# Editing a nanobody against a Bifidobacterium HNH domain-containing protein

Target, an HNH domain-containing protein from Bifidobacterium: MSRRKTDNPSKKTCDMVDSRDGYRCVRCGRSLYAVSGSRHHRMLRKQAPKSIKHNVENLILLCGSGDTGCHGYVHANPAESYGKGWMVKSYEIPASKPLLTFHGWVLLHHDGTMAPYRMEKS

Starting nanobody, numbered sequentially along the chain: QVQLVESGGALVQPGGSLRLSCAASGFTFSSYNMRWYRQAPGKEREWVAGMNKSGRFPSYEDSVKGRFTISRDDARNTVYLQMNSLKPEDTAVYYCNVKIGRSYWGQGTQVTVSS

Structure prediction before any mutation:
């Protein structure tokens, strides 16, 4: 039996993220019932303070793993990822950082909801 | 032991409808996502539809969107696939699937769409 990691999101948080994202990759829209996926920390674990690290607005579903699919793409393309909200800088706030999804731009709220975001004059 | 038993496969004419059922046992059904796959002769098994453990957020392969509906009944430990507007290219063995560490499959149920 493998040891449970203490630095992982709670089951409730994971369920909220999965529900919010419709069990689809937020970048490409592929169903995670069809392909493997993972929960990606927008502000990276090493950089995120405890008050942010496992918040629902810091977690998004991406297909693949750290080196495959959209998850791998996001890590391999940091400049684009920071620009599109797939990654969040340590001095930014995930709930205030617009995220580009396959439905368009959104803001992810701390309560697990999301709302459309208009990128005016950007 | 995890057991999945599909049923409801039949021979139907193009444009017809079928409802497949998958009775599940040997695990806590309400705790897991459920999936339907199909396999046509000489082809690889392909994903068709998926349903989240909460009973929300169904998802479909593009060629079946708008024609197929996945649902689940946690009280009966059963997942369903309602198939409408059937086409000859839907002819396949349909499999129910659950992933609990690894994937578990049923024996499949044959759907044949032919005039």
């Amino acid at each position: 039996m493998s040891r449970r990691k203490t630095d992982n999101p709670s089951k409730k948080t994971c369920d909220m993220v999965d529900s919010r994202d419709g069990y689809r990759c937020v970048r490409c829209g592929r169903s995670l019932y069809a392909v493997s996926g993972s929960r990606h920390h927008r502000m990276l674990r090493k950089q995120a303070p405890k008050s942010i690290k496992h918040n629902v607005e810091n977690l998004i579903l991406l297909c693949g793993s750290g080196d495959t699919g959209c998850h791998g793409y996001v890590h391999a393309n940091p400049a684009e990822s920071y620009g599109k909200g797939w990654m969040v800088k340590s001095y930014e706030i995930p709930a205030s950082k617009p995220l580009l999804t396959f439905h368009g731009w959104v803001l992810l709220h701390h309560d697990g909801t999301m709302a459309p975001y208009r990128m005016e004059k950007s | 032991q995890v057991q999945l038993v599909e049923s409801g496969g039949a021979l139907v004419q193009p444009g017809g409808s079928l409802r497949l059922s998958c009775a599940a046992s040997g695990f806590t059904f309400s705790s897991y996502n459920m999936r339907w796959y199909r396999q046509a002769p000489g082809k690889e098994r392909e994903w068709v539809a998926g349903m989240n453990k909460s009973g929300r957020f169904p998802s479909y392969e593009d060629s079946v969107k708008g024609r197929f509906t996945i649902s689940r009944d946690d009280a009966r430990n059963t997942v369903y696939l309602q198939m409408n507007s059937l086409k000859p290219e839907d002819t396949a063995v349909y499999y129910c699937n659950v992933k609990i560490g690894r994937s578990y499959w049923g024996q499949g149920t044959q759907v044949t769409v032919s005039s």

Binding was never measured here, and every structure and outcome below is a computed prediction.

## Step 1: Asn33 to Tyr

Editing binder Asn33 to Tyr, in CDR1, decreases predicted affinity. The asparagine rests against the target's own Tyr33, a loop residue. A second aromatic ring could in principle extend that contact, but the variant has no reliable placement on the target, so the cause is unclear. The starting design remains the incumbent, the best design so far.

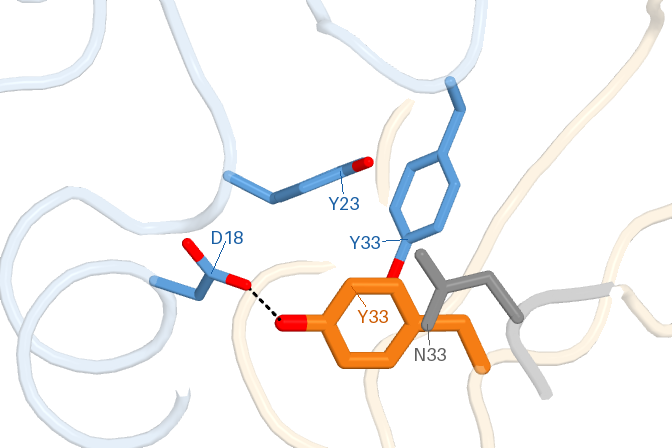
Binder Asn33 to Tyr near target Asp18, Tyr23 and Tyr33, with the old side chain gray, the new one orange and target residues blue. Only one of the repeated predictions is pictured each time, with dashes for its possible hydrogen bonds; the text follows the consensus of the predictions, so the two can differ.

## Step 2: Asn33 to Tyr and Met51 to Leu

With Asn33 to Tyr accompanied by Met51 to Leu in CDR2, predicted affinity again decreases. Met51 only grazes target Tyr33, so it has little direct contact to lose. The binding mode is still uncertain, and the leucine does not rescue the tyrosine edit.

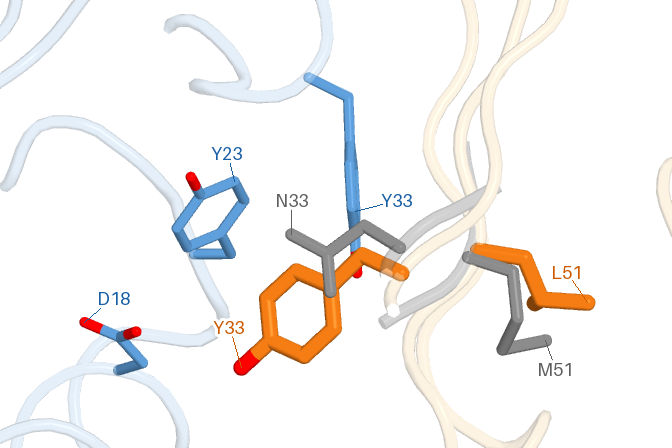
Asn33 to Tyr and Met51 to Leu, with target Asp18, Tyr23 and Tyr33.

## Step 3: Ser59 to Lys

Predicted affinity decreases when CDR2's Ser59 becomes Lys. The serine hydrogen-bonds to target Ser31 and lies against target Tyr33. No dependable complex emerges with lysine, whose positive charge may be unwelcome near target Arg24.

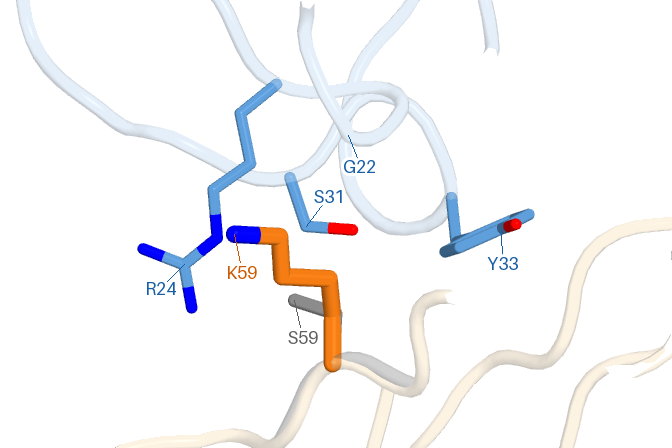
Ser59 to Lys, overlaid on the incumbent's pose, with target Gly22, Arg24, Ser31 and Tyr33.

## Step 4: Arg35 to Trp and Met51 to Leu

Arg35 to Trp in CDR1, together with Met51 to Leu, brings a decrease in predicted affinity. Arg35 lies along target Tyr33 and hydrogen-bonds to its backbone. A rigid indole may be a poor substitute for that flexible side chain, but the variant docks ambiguously and the two edits cannot be separated.

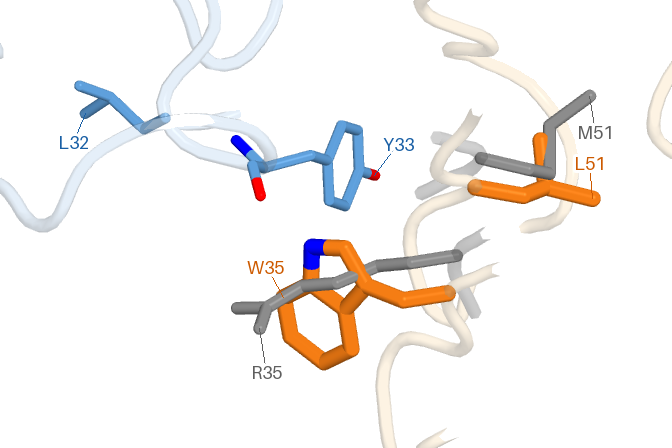
Arg35 to Trp and Met51 to Leu, with target Leu32 and Tyr33.

## Step 5: Phe57 to Val and Ser59 to Met

Two CDR2 edits, Phe57 to Val and Ser59 to Met, decrease predicted affinity. Phe57 covers target Ser19, in a helix, and the nearby loop residue Gly22. Valine may be too short to do the same, while methionine cannot reproduce the serine's hydrogen bond to target Ser31. Without a trustworthy structure, neither explanation can be checked.

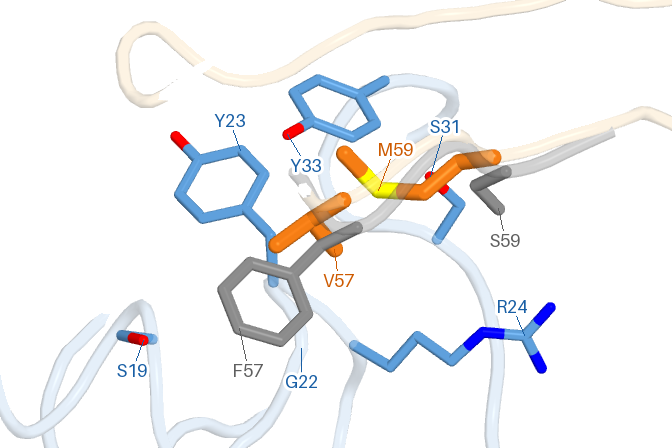
Phe57 to Val and Ser59 to Met, overlaid on the incumbent's pose, with target Ser19, Gly22, Tyr23, Arg24, Ser31 and Tyr33.

## Step 6: Arg35 to Ser and Ser59 to Leu

Predicted affinity increases with Arg35 to Ser and Ser59 to Leu, and both edits enter the new incumbent. Leu59 gives up the hydrogen bond to target Ser31 but nestles against target Tyr23, Arg24, Ser31 and Tyr33. Tyrosine rings and the hydrocarbon stem of arginine make good partners for a nonpolar side chain. Ser35, in contrast, loses the arginine's backbone hydrogen bond and hardly reaches target Tyr33.

Other binder residues adjust. Asn52 now leans on target Tyr33, and Lys99 in CDR3 hydrogen-bonds to that residue's backbone. Phe57 leaves target Gly22 and forms a backbone hydrogen bond with target Tyr33. The leucine's broader contact is a plausible source of the gain, although neither edit is tested alone.

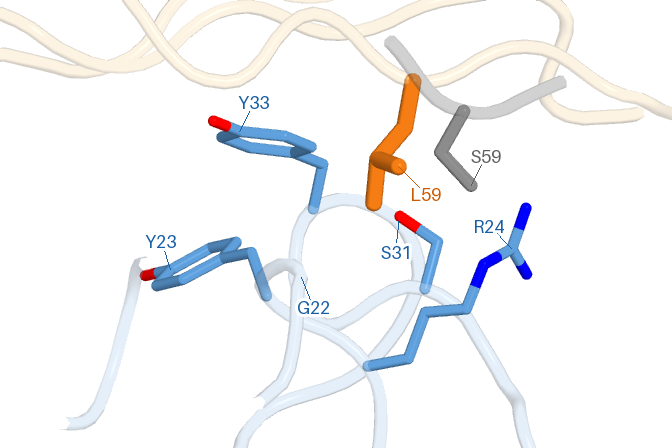
Ser59 to Leu, with target Gly22, Tyr23, Arg24, Ser31 and Tyr33.

## Step 7: Phe29 to Val and Leu59 to Ser

Combining Phe29 to Val in CDR1 with Leu59 to Ser decreases predicted affinity sharply. The complex is no longer well defined. Serine probably cannot fill the space that leucine occupies by the target's tyrosines. Phe29 makes no lasting target contact, but shrinking it could disturb the shape of CDR1.

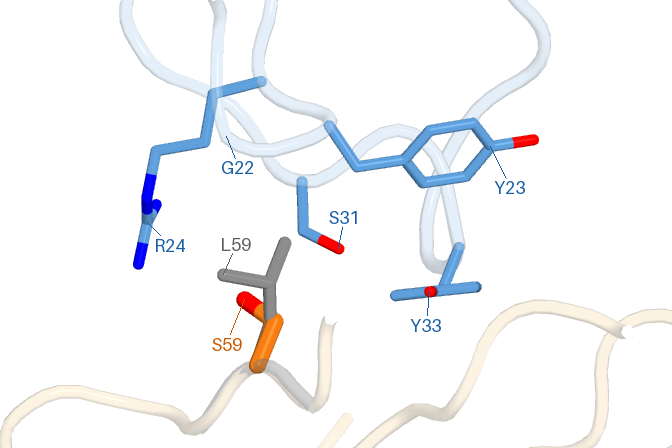
Leu59 to Ser, overlaid on the incumbent's pose, with target Gly22, Tyr23, Arg24, Ser31 and Tyr33.

## Step 8: Ser35 to Arg and Leu59 to Trp

A large decrease in predicted affinity follows Ser35 to Arg and Leu59 to Trp. The model cannot place this variant with confidence. Arginine already fitted at position 35 in the starting design, so suspicion falls on tryptophan, which may be too bulky for the site between target Tyr23, Arg24, Ser31 and Tyr33.

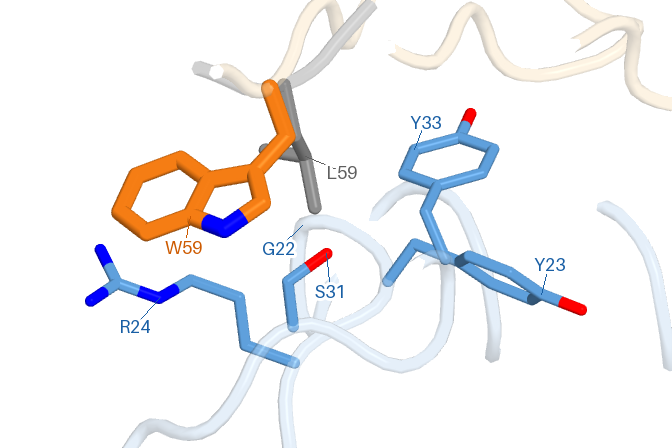
Leu59 to Trp, with target Gly22, Tyr23, Arg24, Ser31 and Tyr33.

## Step 9: Asn33 to Gly and Leu59 to Phe

For Asn33 to Gly with Leu59 to Phe, predicted affinity decreases steeply. In the incumbent, Asn33 hydrogen-bonds to target Tyr23 and touches target Tyr33. Glycine has no side chain for either task, and phenylalanine puts a flat ring where the branched leucine fitted. Either could explain why no clear binding mode remains.

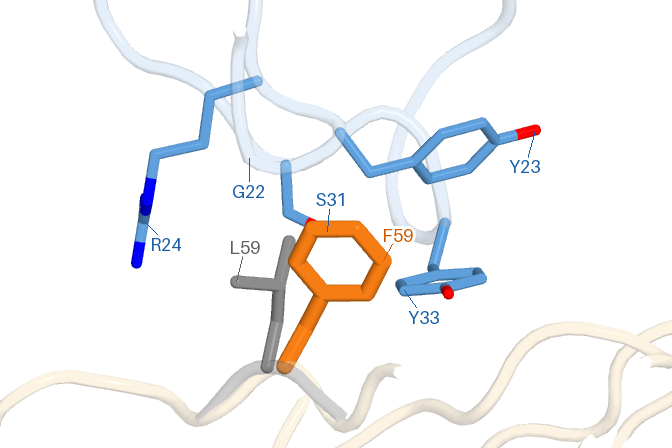
Leu59 to Phe, overlaid on the incumbent's pose, with target Gly22, Tyr23, Arg24, Ser31 and Tyr33.

## Step 10: Asn52 to Val and Phe57 to Pro

Asn52 to Val and Phe57 to Pro, both in CDR2, greatly decrease predicted affinity. Each original residue makes a backbone hydrogen bond with target Tyr33. Asn52 also presses against that tyrosine, and Phe57 against target Ser19. Proline lacks a backbone NH and valine restricts backbone angles, so a distorted loop is a reasonable guess, though the resulting structure is too uncertain to show it.

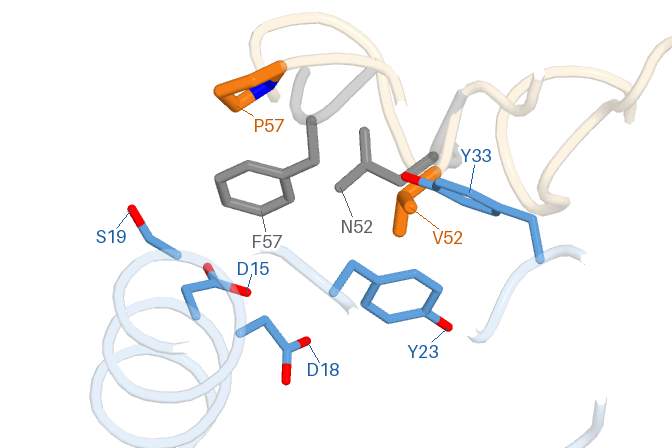
Asn52 to Val and Phe57 to Pro, overlaid on the incumbent's pose, with target Asp15, Asp18, Ser19, Tyr23 and Tyr33.

## Step 11: Asn33 to Arg and Lys99 to Leu

Predicted affinity decreases heavily after Asn33 to Arg and Lys99 to Leu. Leucine's side chain cannot replace the hydrogen bond from Lys99 to the backbone of target Tyr33. Arginine, meanwhile, brings length and charge to the asparagine's place by target Tyr23 and Tyr33. The variant finds no convincing fit, and either edit may be responsible.

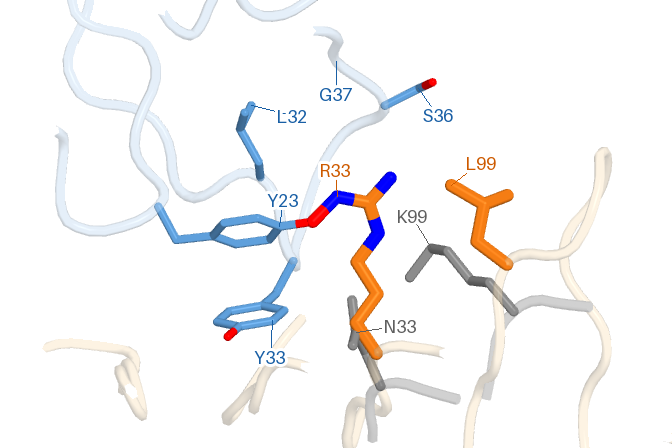
Asn33 to Arg and Lys99 to Leu, with target Tyr23, Leu32, Tyr33, Ser36 and Gly37.

## Step 12: Gly50 to Arg and Arg56 to Leu

The CDR2 pair Gly50 to Arg and Arg56 to Leu produces a large decrease in predicted affinity. Both original residues only brush target Tyr33 in the incumbent, so lost contacts hardly explain the result or the uncertain docking. Glycine may matter for the room it leaves beside the target loop, which arginine would crowd.

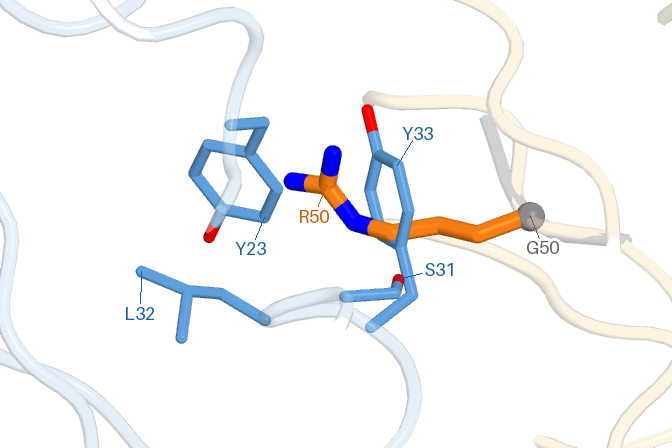
Gly50 to Arg, overlaid on the incumbent's pose, with target Tyr23, Ser31, Leu32 and Tyr33.

## Step 13: Asn33 to Ala and Ser35 to Tyr

When Asn33 to Ala is paired with Ser35 to Tyr, predicted affinity decreases markedly. Alanine cannot keep the hydrogen bond to target Tyr23. Tyrosine adds a stiff ring where serine scarcely meets target Tyr33, recalling the tryptophan of step 4. Position 35 may dislike aromatics, but both cases involve a second edit and neither gives a reliable structure.

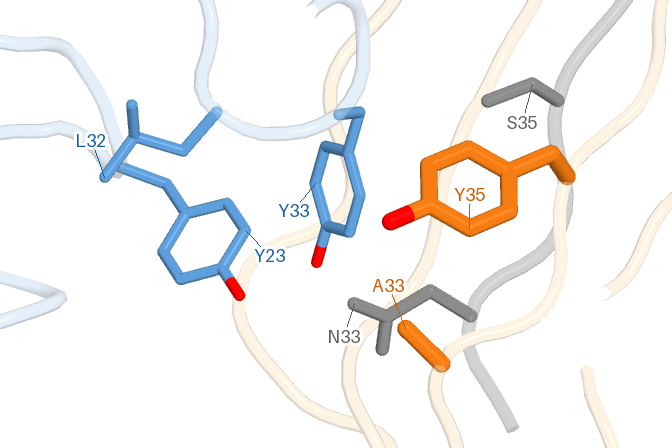
Asn33 to Ala and Ser35 to Tyr, with target Tyr23, Leu32 and Tyr33.

## Step 14: Ser35 to Gly and Leu59 to Phe

Ser35 to Gly with Leu59 to Phe strongly decreases predicted affinity. The binder's position is again unresolved. Ser35 has little contact to surrender, whereas Leu59 touches the target's Tyr23, Arg24, Ser31 and Tyr33. Taken with steps 8 and 9, this suggests that an aromatic ring suits that site less well than leucine.

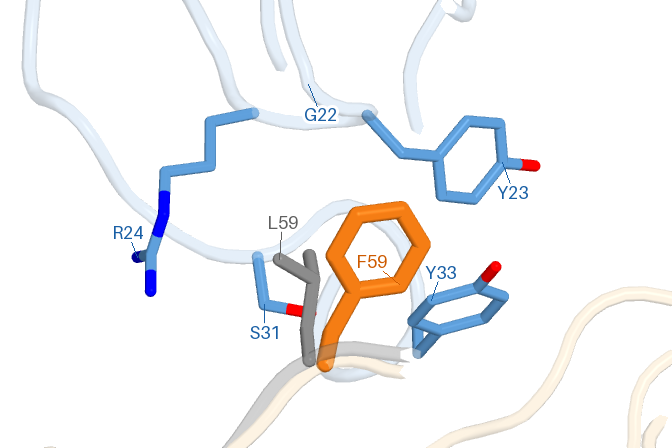
Leu59 to Phe, overlaid on the incumbent's pose, with target Gly22, Tyr23, Arg24, Ser31 and Tyr33.

## Step 15: Gly50 to Asp

On its own, Gly50 to Asp causes a large decrease in predicted affinity. A residue that merely skims target Tyr33 is therefore not necessarily free to change. Neither aspartate here nor arginine in step 12 yields a credible complex. Since their charges are opposite, lack of space or the cost of burying any charge is a likelier cause than the sign of the charge.

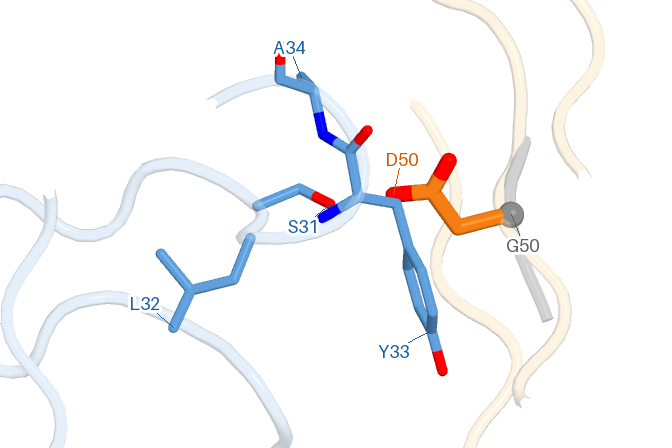
Gly50 to Asp, overlaid on the incumbent's pose, with target Ser31, Leu32, Tyr33 and Ala34.

## Step 16: Phe57 to Leu

The single edit Phe57 to Leu greatly increases predicted affinity, and the variant becomes the incumbent. Leucine keeps the contact with target Ser19 and the backbone hydrogen bond with target Tyr33, and it also rests against target Asp18. Its smaller, more adaptable side chain may sit better on this helix than a ring does, with a reach that valine and proline lack. The modest change in contacts only partly explains so large a gain.

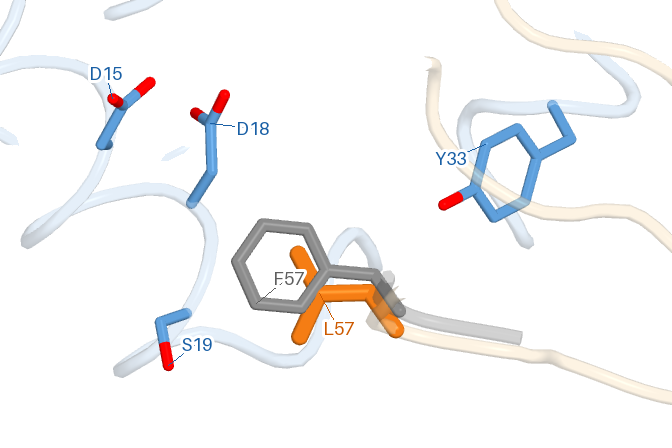
Phe57 to Leu, with target Asp15, Asp18, Ser19 and Tyr33.

## Step 17: Asn33 to Tyr and Ser35 to Arg

With Asn33 to Tyr and Ser35 to Arg, predicted affinity increases, and both edits are kept. By now Asn33 only lies against target Tyr33. The new tyrosine keeps that contact, adds one with target Tyr23 and hydrogen-bonds to target Asp18. Arg35 recovers its original packing and hydrogen bond to the backbone of target Tyr33.

Elsewhere on the binder, framework Tyr37 bonds to that backbone too, Lys99 shifts its hydrogen bond from there to target Ser36, and Lys53 regains a salt bridge with target Asp15. Asn52 stops packing against target Tyr33, and Leu57 slips away from target Asp18.

Neither edit can take sole credit, but the comparison with step 1 is instructive. That variant also has tyrosine at 33 and arginine at 35, and differs only in lacking Leu57 and Leu59. The value of the tyrosine evidently depends on its CDR2 surroundings.

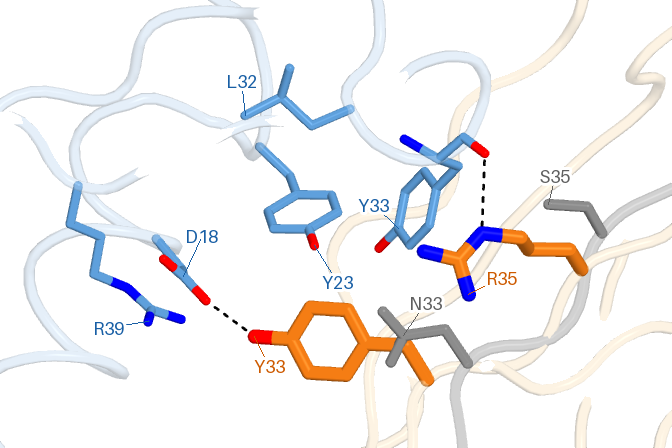
Asn33 to Tyr and Ser35 to Arg, with target Asp18, Tyr23, Leu32, Tyr33 and Arg39.

## The final design

The step 17 design is the best overall, with a confidently modelled interface and a large increase in predicted affinity over the start. Its net edits are Asn33 to Tyr, Phe57 to Leu and Ser59 to Leu.

Final sequence: QVQLVESGGALVQPGGSLRLSCAASGFTFSSYYMRWYRQAPGKEREWVAGMNKSGRLPLYEDSVKGRFTISRDDARNTVYLQMNSLKPEDTAVYYCNVKIGRSYWGQGTQVTVSS

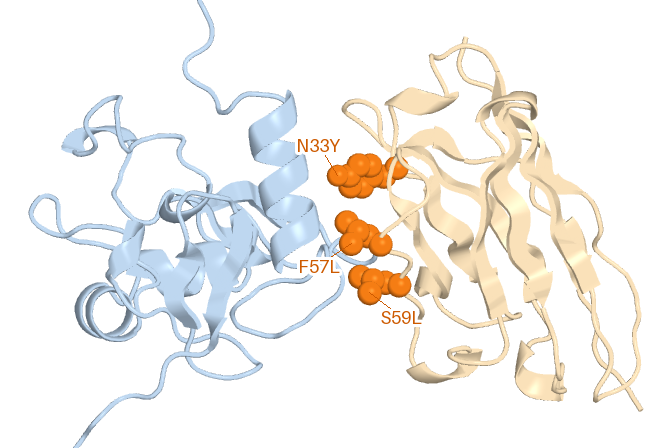
The whole final complex, with the target pale blue, the binder pale orange and side chains that differ from the start shown as orange spheres.

## What this target wants from a binder

The predictions favor a binder that surrounds target Tyr33, packing against it and hydrogen-bonding to its backbone. Binder Arg35 does both, Tyr37 adds a hydrogen bond, and Asn52 and Leu57 contribute backbone hydrogen bonds. Framework Trp47 covers target Ser31, Tyr33 and Ala34.

In CDR2, they favor medium-sized aliphatic side chains: leucine at 57 against target Ser19, the only gain traced to a single edit, and leucine at 59 against target Tyr23, Arg24, Ser31 and Tyr33. With those in place, a binder tyrosine at 33 can bridge the target's two tyrosines and Asp18. Binder Lys53 and Lys99 supply polar links to target Asp15 and Ser36, though Lys53 and Lys65 sit near like charges on target Lys11 and Arg24.

The predictions disfavor aspartate in place of binder Gly50 and lysine at 59. On weaker evidence from paired edits, they also argue against arginine at 50, aromatics at 35 or 59, valine or proline at 57, and glycine, alanine or arginine at 33.